# Antibody replacements at the surface of a Rap1a immunity protein

The starting design is an antibody Fv set against a Rap1a immunity protein domain-containing protein from Tritonibacter mobilis. Every structure and binding outcome here is computed, not measured.

Target, possibly one domain of the protein: MCVAFLFSGTLVSAGSISGNDLLEGCEADNPIGVERGFCLGFIMGAVDGLKWGALRGIQLVKPDEFDSESYNAITDLALQTCPPDGVENGQIVDIVVQYLAANPQARHNSARALIQLALSESFPCF

Starting design: VH: QVQLQHSGGGLEQPGGSLRISCAASGFKNNYGAMSWVRQAPGKGLQWVSTIYFFNDDAHYADSVRGRFTVSRDTSKNMVYLQMNSLRVEDTALYYCVKNQHSRNFWGQGTLVTVSS VL: DIQMTQSPATLSVSPGETVTLSCRASQSVNGYLAWYRHKAGQAPMILVSGILSQASGAPARFSGSGYGTEFTLTITSLQSEDFAVYYCLQFKTSLPTFGQGTKVEVK

The predicted pose of the binder on its target:
């Protein structure tokens, strides 16, 4: 583990994209699909990464109790985000973009953190 | 801090109609969701409906589907429950509820009485 | 609808005791289960949300366990404010349903 100190000294944070950067990409005037591809791809990739990170954190605490049938319940509850059945990816994108536009005071923060907040606010768990 | 204020309620006859309201403050109402939960006298809690603010997607318990309509007025941060074709079993204290990060925010409730 | 059945219906206990309340679902709700405490004259208070979470602001003496169809709420060292009615709620489906409640009363 002494190699870890080299990574800590040179690592670039995975949260380098801000909410401002994401909103700019999602609202670009260009009708060419590259900016829409970035917007959708980043948001859905971040959602997947948030779910995976939540799952791995829980597996660390409860290594023998996890199964694949529990995946959605575990990630939903850990992220405090419980979407009803039938929510589509385009709807997820629209929610995130609306949240960013409505919260200029927070857009300097990590886009991944703002994505999590936007979804948990829109789809609360009981 | 979220605050929920009820209005409306009262006495109605079976088959009648009534609208109850919930005013919200302390959070943005352009996204999120709110629920109506009721408690009949001497009974437990019963979920009635939920409305998701993003697209006004509404969900109802079977016992009220087709008779009750949940809606909102975005400009006033208001959520409404329109109750038509009332029945005696709809008599209850009606709460509006907002979930936020494993916490619920509940209004004080408004009483609806249906009796002939 | 998923029906939630709580037991016992009433529990008479003294302050300081440890109690366990049960909740059974008519079909699997996975981990989408919450516990609420409801004191007369007050709004209900969420105690546990999901299989891994104590709700924010809930006292540490409340803990939930279970998965699928059978769930328990344990209250250690029962306090005076804990004499109330307790509800479980499933929220796996778009039609959430409460159990009928368990009344915890002073002996």
């Amino acid at each position: 583990m002494c190699v870890a100190f080299l990574f800590s000294g040179t690592l670039v944070s995975a949260g380098s994209i801000s909410g401002n950067d994401l909103l700019e990409g999602c609202e670009a005037d260009n009708p060419i699909g590259v900016e829409r591809g970035f917007c959708l791809g980043f948001i859905m990739g971040a959602v997947d990464g948030l779910k995976w990170g939540a799952l791995r954190g829980i597996q660390l605490v409860k290594p023998d109790e996890f199964d694949s049938e529990s995946y959605n319940a575990i990630t939903d509850l850990a992220l405090q985000t419980c979407p009803p059945d039938g929510v589509e990816n385009g709807q997820i994108v629209d929610i995130v973009v609306q949240y960013l536009a409505a919260n200029p005071q927070a857009r300097h923060n990590s886009a991944r953190a703002l994505i999590q907040l936007a979804l948990s606010e829109s789809f609360p768990c009981f | 801090q979220v605050q929920l204020q009820h209005s409306g309620g009262g006495l109605e006859q079976p088959g009648g109609s009534l609208r109850i309201s919930c005013a919200a403050s302390g959070f943005k109402n352009n996204y999120g969701a709110m629920s109506w939960v009721r408690q009949a006298p001497g009974k437990g809690l019963q979920w009635v409906s939920t409305i998701y603010f993003f697209n006004d997607d509404a969900h109802y318990a079977d016992s009220v589907r087709g008779r009750f309509t949940v809606s909102r007025d975005t400009s006033k941060n208001m959520v409404y429950l329109q109750m038509n074709s009332l029945r005696v079993e709809d008599t209850a204290l009606y709460y509006c509820v907002k979930n936020q990060h494993s916490r619920n925010f509940w209004g004080q409730g408004t009483l609806v009485t249906v009796s002939s | 609808d998923i029906q939630m059945t709580q037991s016992p219906a009433t529990l008479s206990v003294s302050p300081g005791e440890t109690v366990t309340l049960s909740c059974r679902a008519s079909q699997s709700v996975n981990g989408y289960l919450a516990w609420y405490r409801h004191k007369a004259g007050q709004a209900p208070m969420i105690l546990v949300s999901g299989i891994l979470s104590q709700a924010s602001g809930a006292p540490a003496r409340f803990s939930g366990s279970g998965y699928g169809t059978e769930f328990t709420l344990t209250i250690t060292s029962l306090q005076s404010e804990d004499f109330a009615v307790y509800y479980c709620l499933q929220f796996k489906t778009s039609l959430p349903t409460f159990g009928q409640g368990t009344k915890v009363e002073v002996k």

Numbering is sequential along each chain rather than following an antibody scheme. The heavy chain lies across the target's Gln91 to Tyr99 helical stretch and its Glu121 to Pro124 segment. The light chain meets the helix bearing Ala73, Asp76 and Leu77, and both chains surround the target's last residue, Phe126. Each mutant is made from and compared with the baseline, the best design so far.

## Light-chain Gly50Ile + Ile51Leu

In CDR-L2, Gly50 only grazes target Leu77, and Ile51 grazes target Ile74 and Leu77. Does Gly50Ile + Ile51Leu leave predicted binding better or worse?

Better, and this mutant becomes the baseline. Ile50 packs against target Ala73, Asp76 and Leu77, and Leu51 against Ala73, Ile74 and Leu77. Light-chain Tyr67 loses its hydrogen bond to target Ser70, and light-chain Phe91 leaves target Leu77. Covering this largely hydrophobic helix face probably outweighs those losses, though neither replacement can be credited alone.

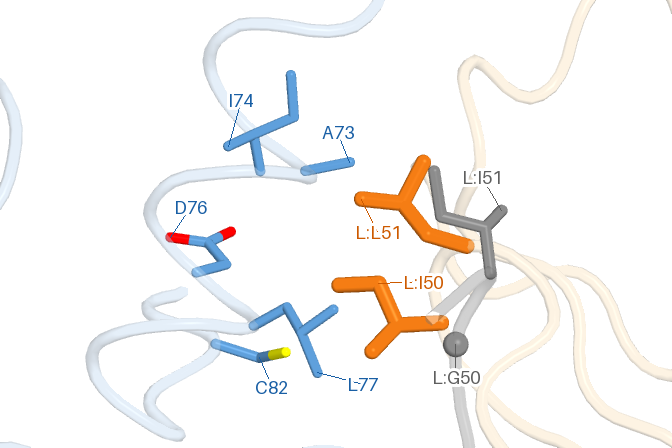
Light-chain Gly50Ile + Ile51Leu beside target Ala73, Ile74, Asp76 and Leu77, with old side chains gray, new ones orange and target residues blue. Dashes in these pictures mark polar contacts in a single prediction; the text counts only contacts that most of the models share.

## Heavy-chain Gln100Asp

Gln100, in CDR-H3, makes no lasting target contact. With Gln100Asp, does the binder become less sticky?

No, it is predicted to be about equally sticky, so the baseline stands. Asp100 also lacks steady contact, which probably explains the indifference, despite some shifting contacts elsewhere.

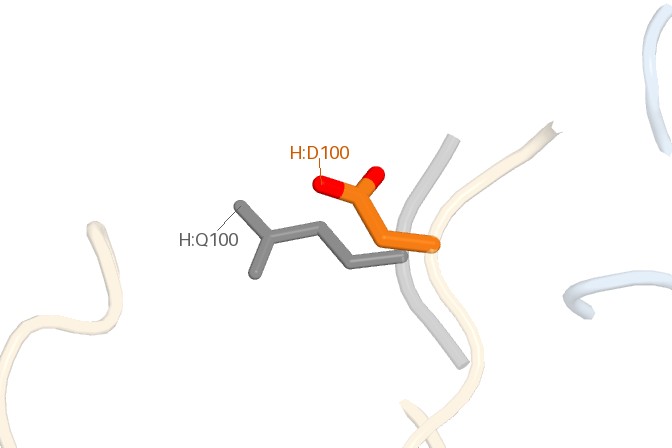
Heavy-chain Gln100Asp, with no target residue near enough to draw.

## Heavy-chain Tyr52Val

Tyr52, in CDR-H2, rests against target Pro84 and Phe123. If only improvements are worth keeping, does Tyr52Val qualify?

It doesn't; predicted binding goes down. Val52 merely brushes target Ser122 and Phe123, and seems too short to span the surface the ring covers.

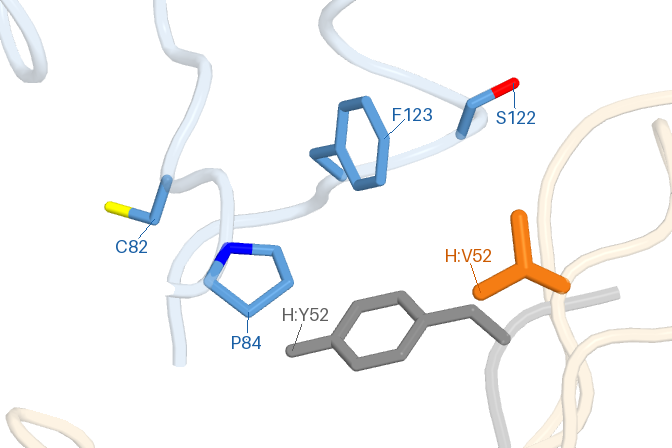
Heavy-chain Tyr52Val near target Pro84, Ser122 and Phe123.

## Light-chain Tyr32Asn

Tyr32, in CDR-L1, packs against target Ala73 and Asp76 and hydrogen-bonds to Asp76 and the backbone of Asn72 and Ala73. What is the likely effect of Tyr32Asn?

A large loss in predicted binding. The mutant cannot be placed reliably, so its contacts are unknown. Asparagine can form hydrogen bonds but presumably lacks tyrosine's reach and packing surface.

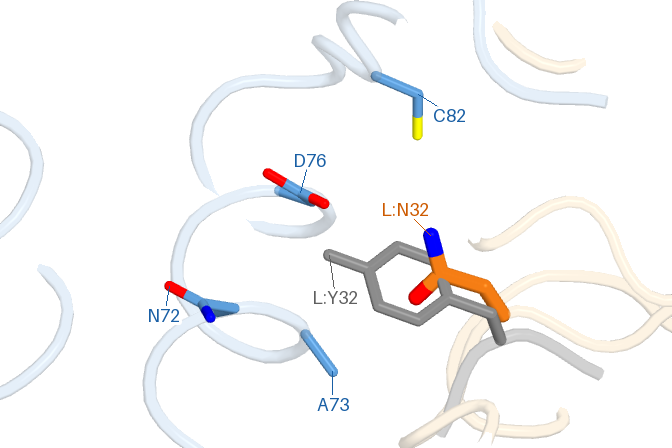
Light-chain Tyr32Asn near target Asn72, Ala73 and Asp76.

## Heavy-chain Tyr52Ile

The baseline's Tyr52 bridges target Pro84 and Phe123. Will Tyr52Ile let the binder engage more strongly?

No, far less strongly in the prediction. Ile52 packs against target Phe123 but misses Pro84, suggesting that hydrophobicity cannot replace the ring's shape. The contacts do not explain why it fares worse than valine.

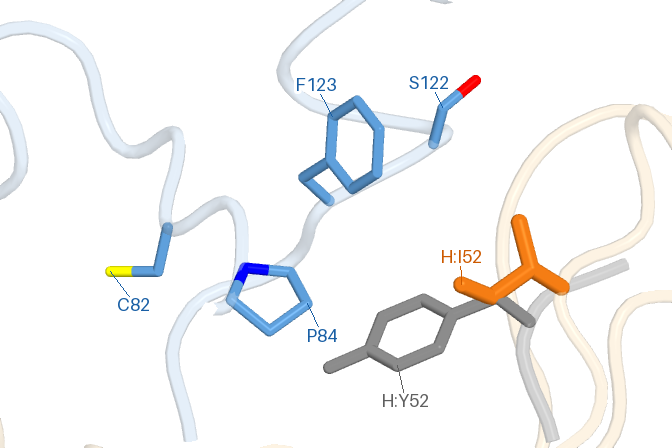
Heavy-chain Tyr52Ile near target Pro84 and Phe123.

## Heavy-chain Tyr52His

Tyr52His puts a smaller, more polar ring where tyrosine meets target Pro84 and Phe123. Is binding expected to be better or worse?

Worse. His52 keeps target Pro84 but loses Phe123, while heavy-chain Phe54 trades target Gln98 for Gln91. None of the three substitutes packs against both of tyrosine's partners, which likely explains why Tyr52 stays.

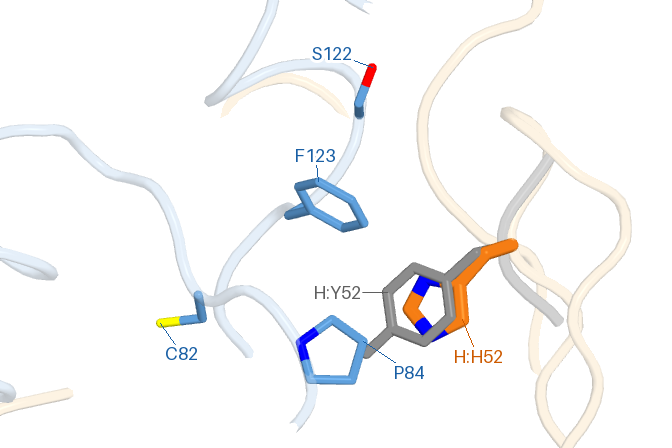
Heavy-chain Tyr52His near target Pro84 and Phe123.

## Light-chain Phe91Arg

Phe91, in CDR-L3, packs against target Phe126. Does Phe91Arg make the binder less sticky?

Yes, it is predicted to be much less sticky, and no dependable binding arrangement emerges. Arginine probably brings a hard-to-bury charge into the hydrophobic cluster around target Phe126.

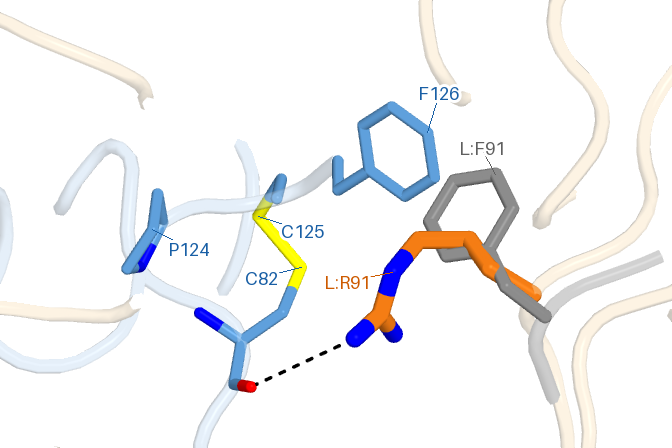
Light-chain Phe91Arg near target Cys82, Pro124, Cys125 and Phe126.

## Heavy-chain Phe54Asp + Asn99Ser

Phe54, in CDR-H2, lies on target Asp94, Ile95 and Gln98, while Asn99, in CDR-H3, touches target Pro124. Does Phe54Asp + Asn99Ser earn a place as an improvement?

It doesn't; predicted binding falls sharply, and the complex is too uncertain to read contacts from. Losing a ring and placing a negative charge near target Asp94 could hurt, but the two replacements cannot be separated.

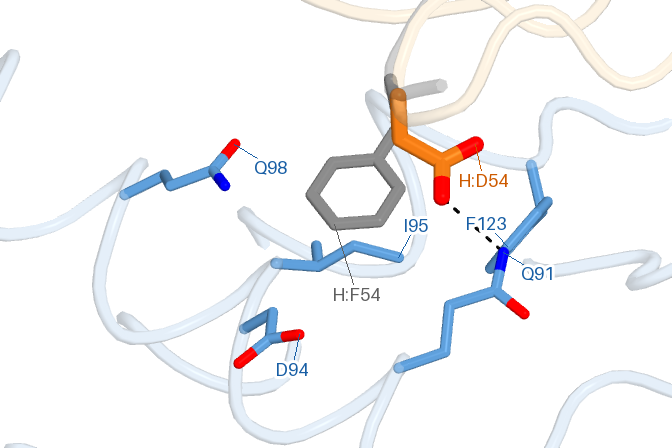
The heavy-chain Phe54Asp replacement near target Asp94, Ile95 and Gln98.

## Light-chain Tyr32Phe

Tyr32Phe keeps the ring that meets target Ala73 and Asp76 but removes the hydroxyl available to Asp76 and the nearby target backbone. What is the likely effect?

A large predicted loss in binding, with no trustworthy placement on the target. Since only the hydroxyl differs, its hydrogen bonds appear central to anchoring this loop.

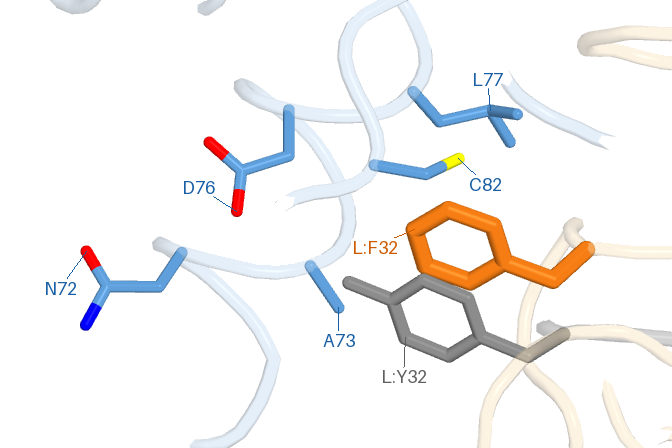
Light-chain Tyr32Phe near target Asn72, Ala73, Asp76 and Leu77.

## Heavy-chain Asn99Leu

Asn99 packs against target Pro124 alone. Will Asn99Leu let the binder engage more strongly?

Yes, the prediction is for stronger binding, and Leu99 joins Ile50 and Leu51 of the light chain in the baseline. It retains target Pro124 and adds Phe126. A hydrophobic side chain plausibly suits these two nonpolar rings better than an amide does.

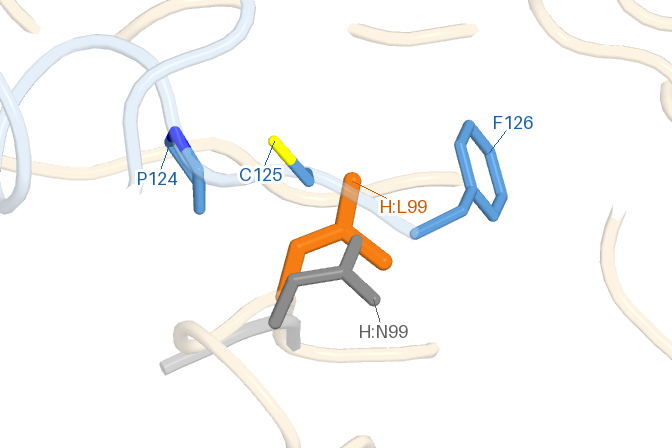
Heavy-chain Asn99Leu near target Pro124, Cys125 and Phe126.

## Light-chain Ile50Val

Ile50 covers target Ala73, Asp76 and Leu77. Does Ile50Val leave modelled binding better or worse?

Worse. Val50 reaches only target Leu77, so isoleucine's extra carbon seems necessary to fill the space against the helix.

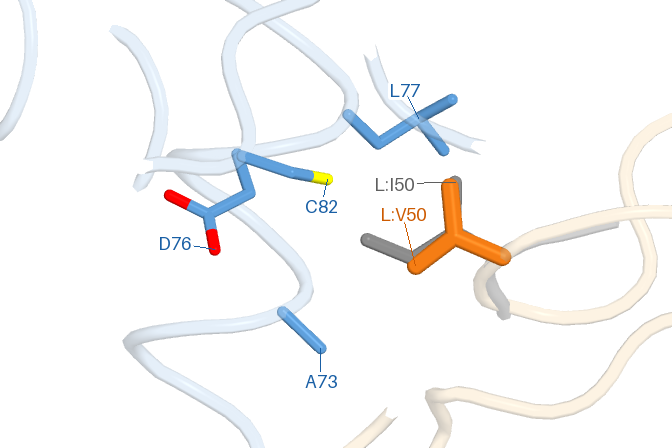
Light-chain Ile50Val near target Ala73, Asp76 and Leu77.

## Light-chain Asn30Lys

Asn30, in CDR-L1, just brushes target Glu69 and Ala73. With Asn30Lys, does the binder become less sticky?

Yes, less sticky as modelled. Lys30 only skims target Glu69, with no salt bridge despite their opposite charges. Such faint contacts do not explain the loss.

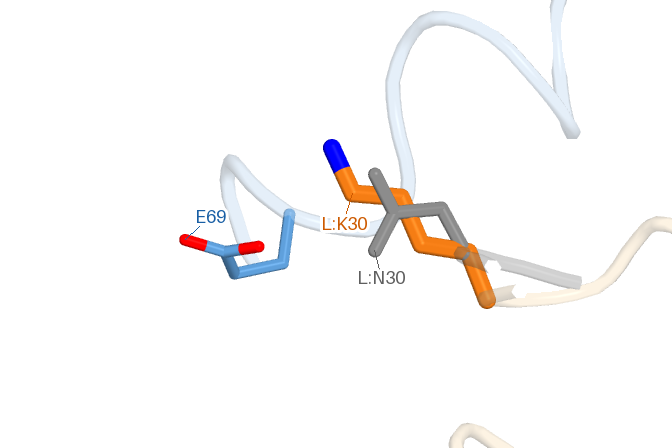
Light-chain Asn30Lys near target Glu69.

## Light-chain Tyr32Asp

Tyr32 both packs and hydrogen-bonds along the target helix at Asn72, Ala73 and Asp76. Does Tyr32Asp qualify as an improvement?

It doesn't; predicted binding drops steeply, with no reliable arrangement. Aspartate may be repelled by target Asp76, but the similar results with asparagine and phenylalanine suggest a need for ring and hydroxyl together.

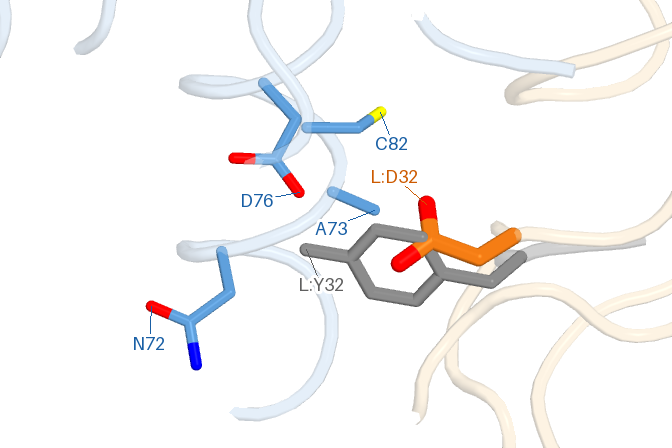
Light-chain Tyr32Asp near target Asn72, Ala73 and Asp76.

## Heavy-chain Tyr31Trp + Gly32Leu

In CDR-H1, Tyr31 packs against target Tyr99 and Glu121 and hydrogen-bonds to the backbone of Gln98 and Tyr99. Gly32 shares a backbone-to-backbone hydrogen bond with target Glu121. What is the likely effect of Tyr31Trp + Gly32Leu?

A loss in predicted binding. Trp31 packs only against target Gln98, and Leu32 grazes Glu121 and Ser122 without the backbone bond. Light-chain Ile50 also loses target Asp76. Added bulk may push the loop away, though either replacement could be responsible.

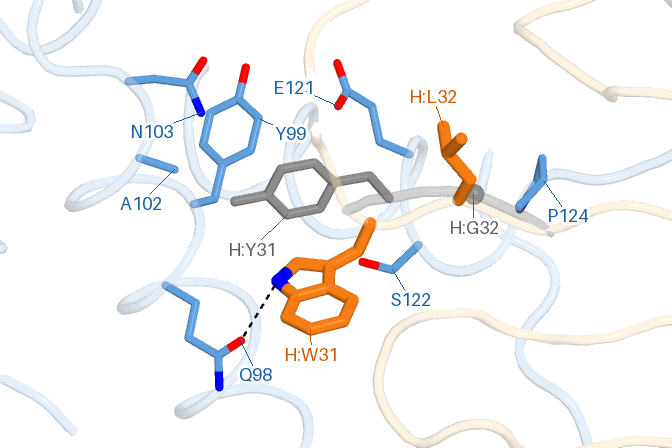
Heavy-chain Tyr31Trp + Gly32Leu near target Gln98, Tyr99, Glu121 and Ser122.

## Heavy-chain Tyr31His

Tyr31 touches target Gln98, Tyr99 and Glu121. Will Tyr31His let the binder engage more strongly?

No, about as strongly in the prediction, so the baseline is unchanged. His31 packs against and hydrogen-bonds to target Glu121. That bond may offset its lost contacts with Gln98 and Tyr99 and some lost packing elsewhere.

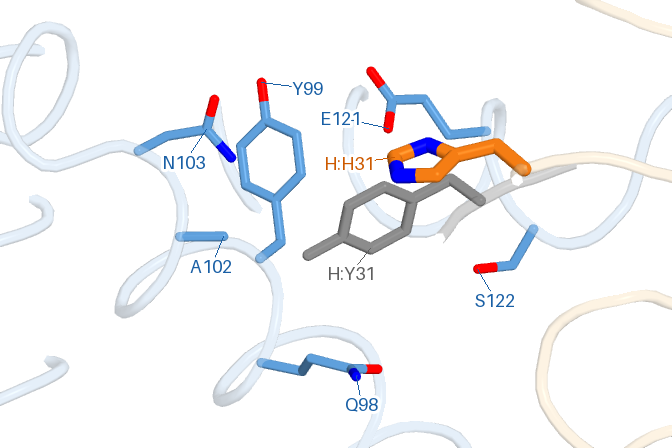
Heavy-chain Tyr31His near target Gln98, Tyr99 and Glu121.

## Heavy-chain Leu99Thr

Leu99 sits against target Pro124 and Phe126. Does Leu99Thr leave computed binding better or worse?

Worse. Thr99 touches both residues, but light-chain Leu89 loses target Phe126 and light-chain Ile50 loses target Asp76, although heavy-chain Gln100 gains a hydrogen bond to target Glu121. Like asparagine, threonine is probably too polar or small to complete this hydrophobic pocket.

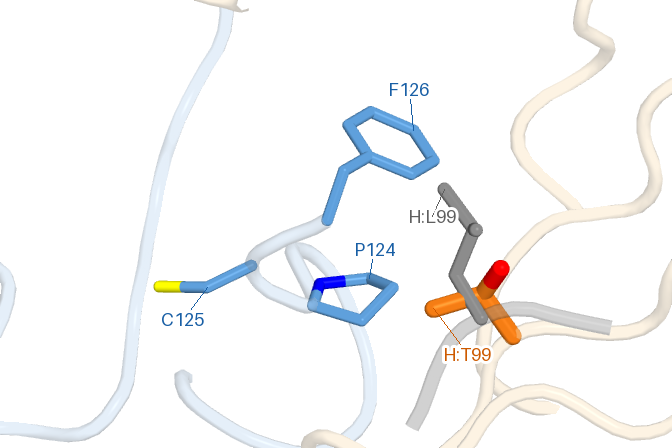
Heavy-chain Leu99Thr near target Pro124, Cys125 and Phe126.

## Heavy-chain Tyr31Phe

Tyr31 hydrogen-bonds to the target backbone at Gln98 and Tyr99 and packs against Tyr99 and Glu121. Does removing its hydroxyl with Tyr31Phe make the binder less sticky?

No, it is predicted to become stickier, and this mutant becomes the baseline. Phe31 gives up the hydrogen bonds and packs against target Gln98, Tyr99 and Glu121. Those bonds may not repay the cost of stripping water from the hydroxyl, in contrast to light-chain Tyr32.

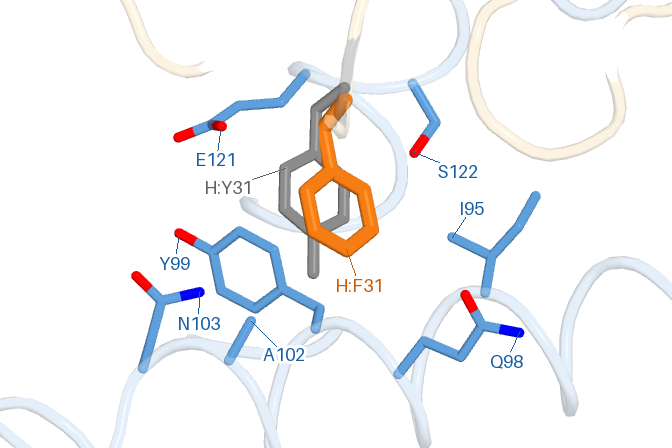
Heavy-chain Tyr31Phe near target Gln98, Tyr99 and Glu121.

## The best design and what the target wants

The best design combines light-chain Gly50Ile + Ile51Leu with heavy-chain Tyr31Phe + Asn99Leu. It is predicted to bind far better than the start, though confidence in its modelled interface is only moderate.

Final design: VH: QVQLQHSGGGLEQPGGSLRISCAASGFKNNFGAMSWVRQAPGKGLQWVSTIYFFNDDAHYADSVRGRFTVSRDTSKNMVYLQMNSLRVEDTALYYCVKLQHSRNFWGQGTLVTVSS VL: DIQMTQSPATLSVSPGETVTLSCRASQSVNGYLAWYRHKAGQAPMILVSILLSQASGAPARFSGSGYGTEFTLTITSLQSEDFAVYYCLQFKTSLPTFGQGTKVEVK

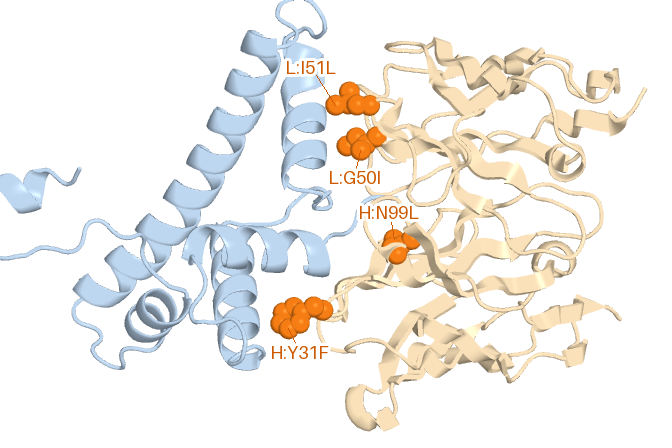
The whole final complex, with the target pale blue, the binder pale orange and side chains that differ from the start as orange spheres.

The predictions favor hydrophobic side chains sized to their sites. Light-chain Ile50 and Leu51 cover the target helix around Ala73 and Leu77, while heavy-chain Leu99 and light-chain Phe91 help enclose target Phe126. Heavy-chain Tyr52 bridges target Pro84 and Phe123, and heavy-chain Phe31 suits target Gln98, Tyr99 and Glu121. The clearest polar requirement is light-chain Tyr32, whose ring and hydroxyl both appear necessary beside target Asp76.

They disfavor smaller side chains at light-chain 50 and heavy-chain 52, polar ones at heavy-chain 99, and lysine at light-chain 30 or arginine at light-chain 91. Heavy-chain Phe54 and Gly32 are prudent to keep, though each was replaced only as part of a pair.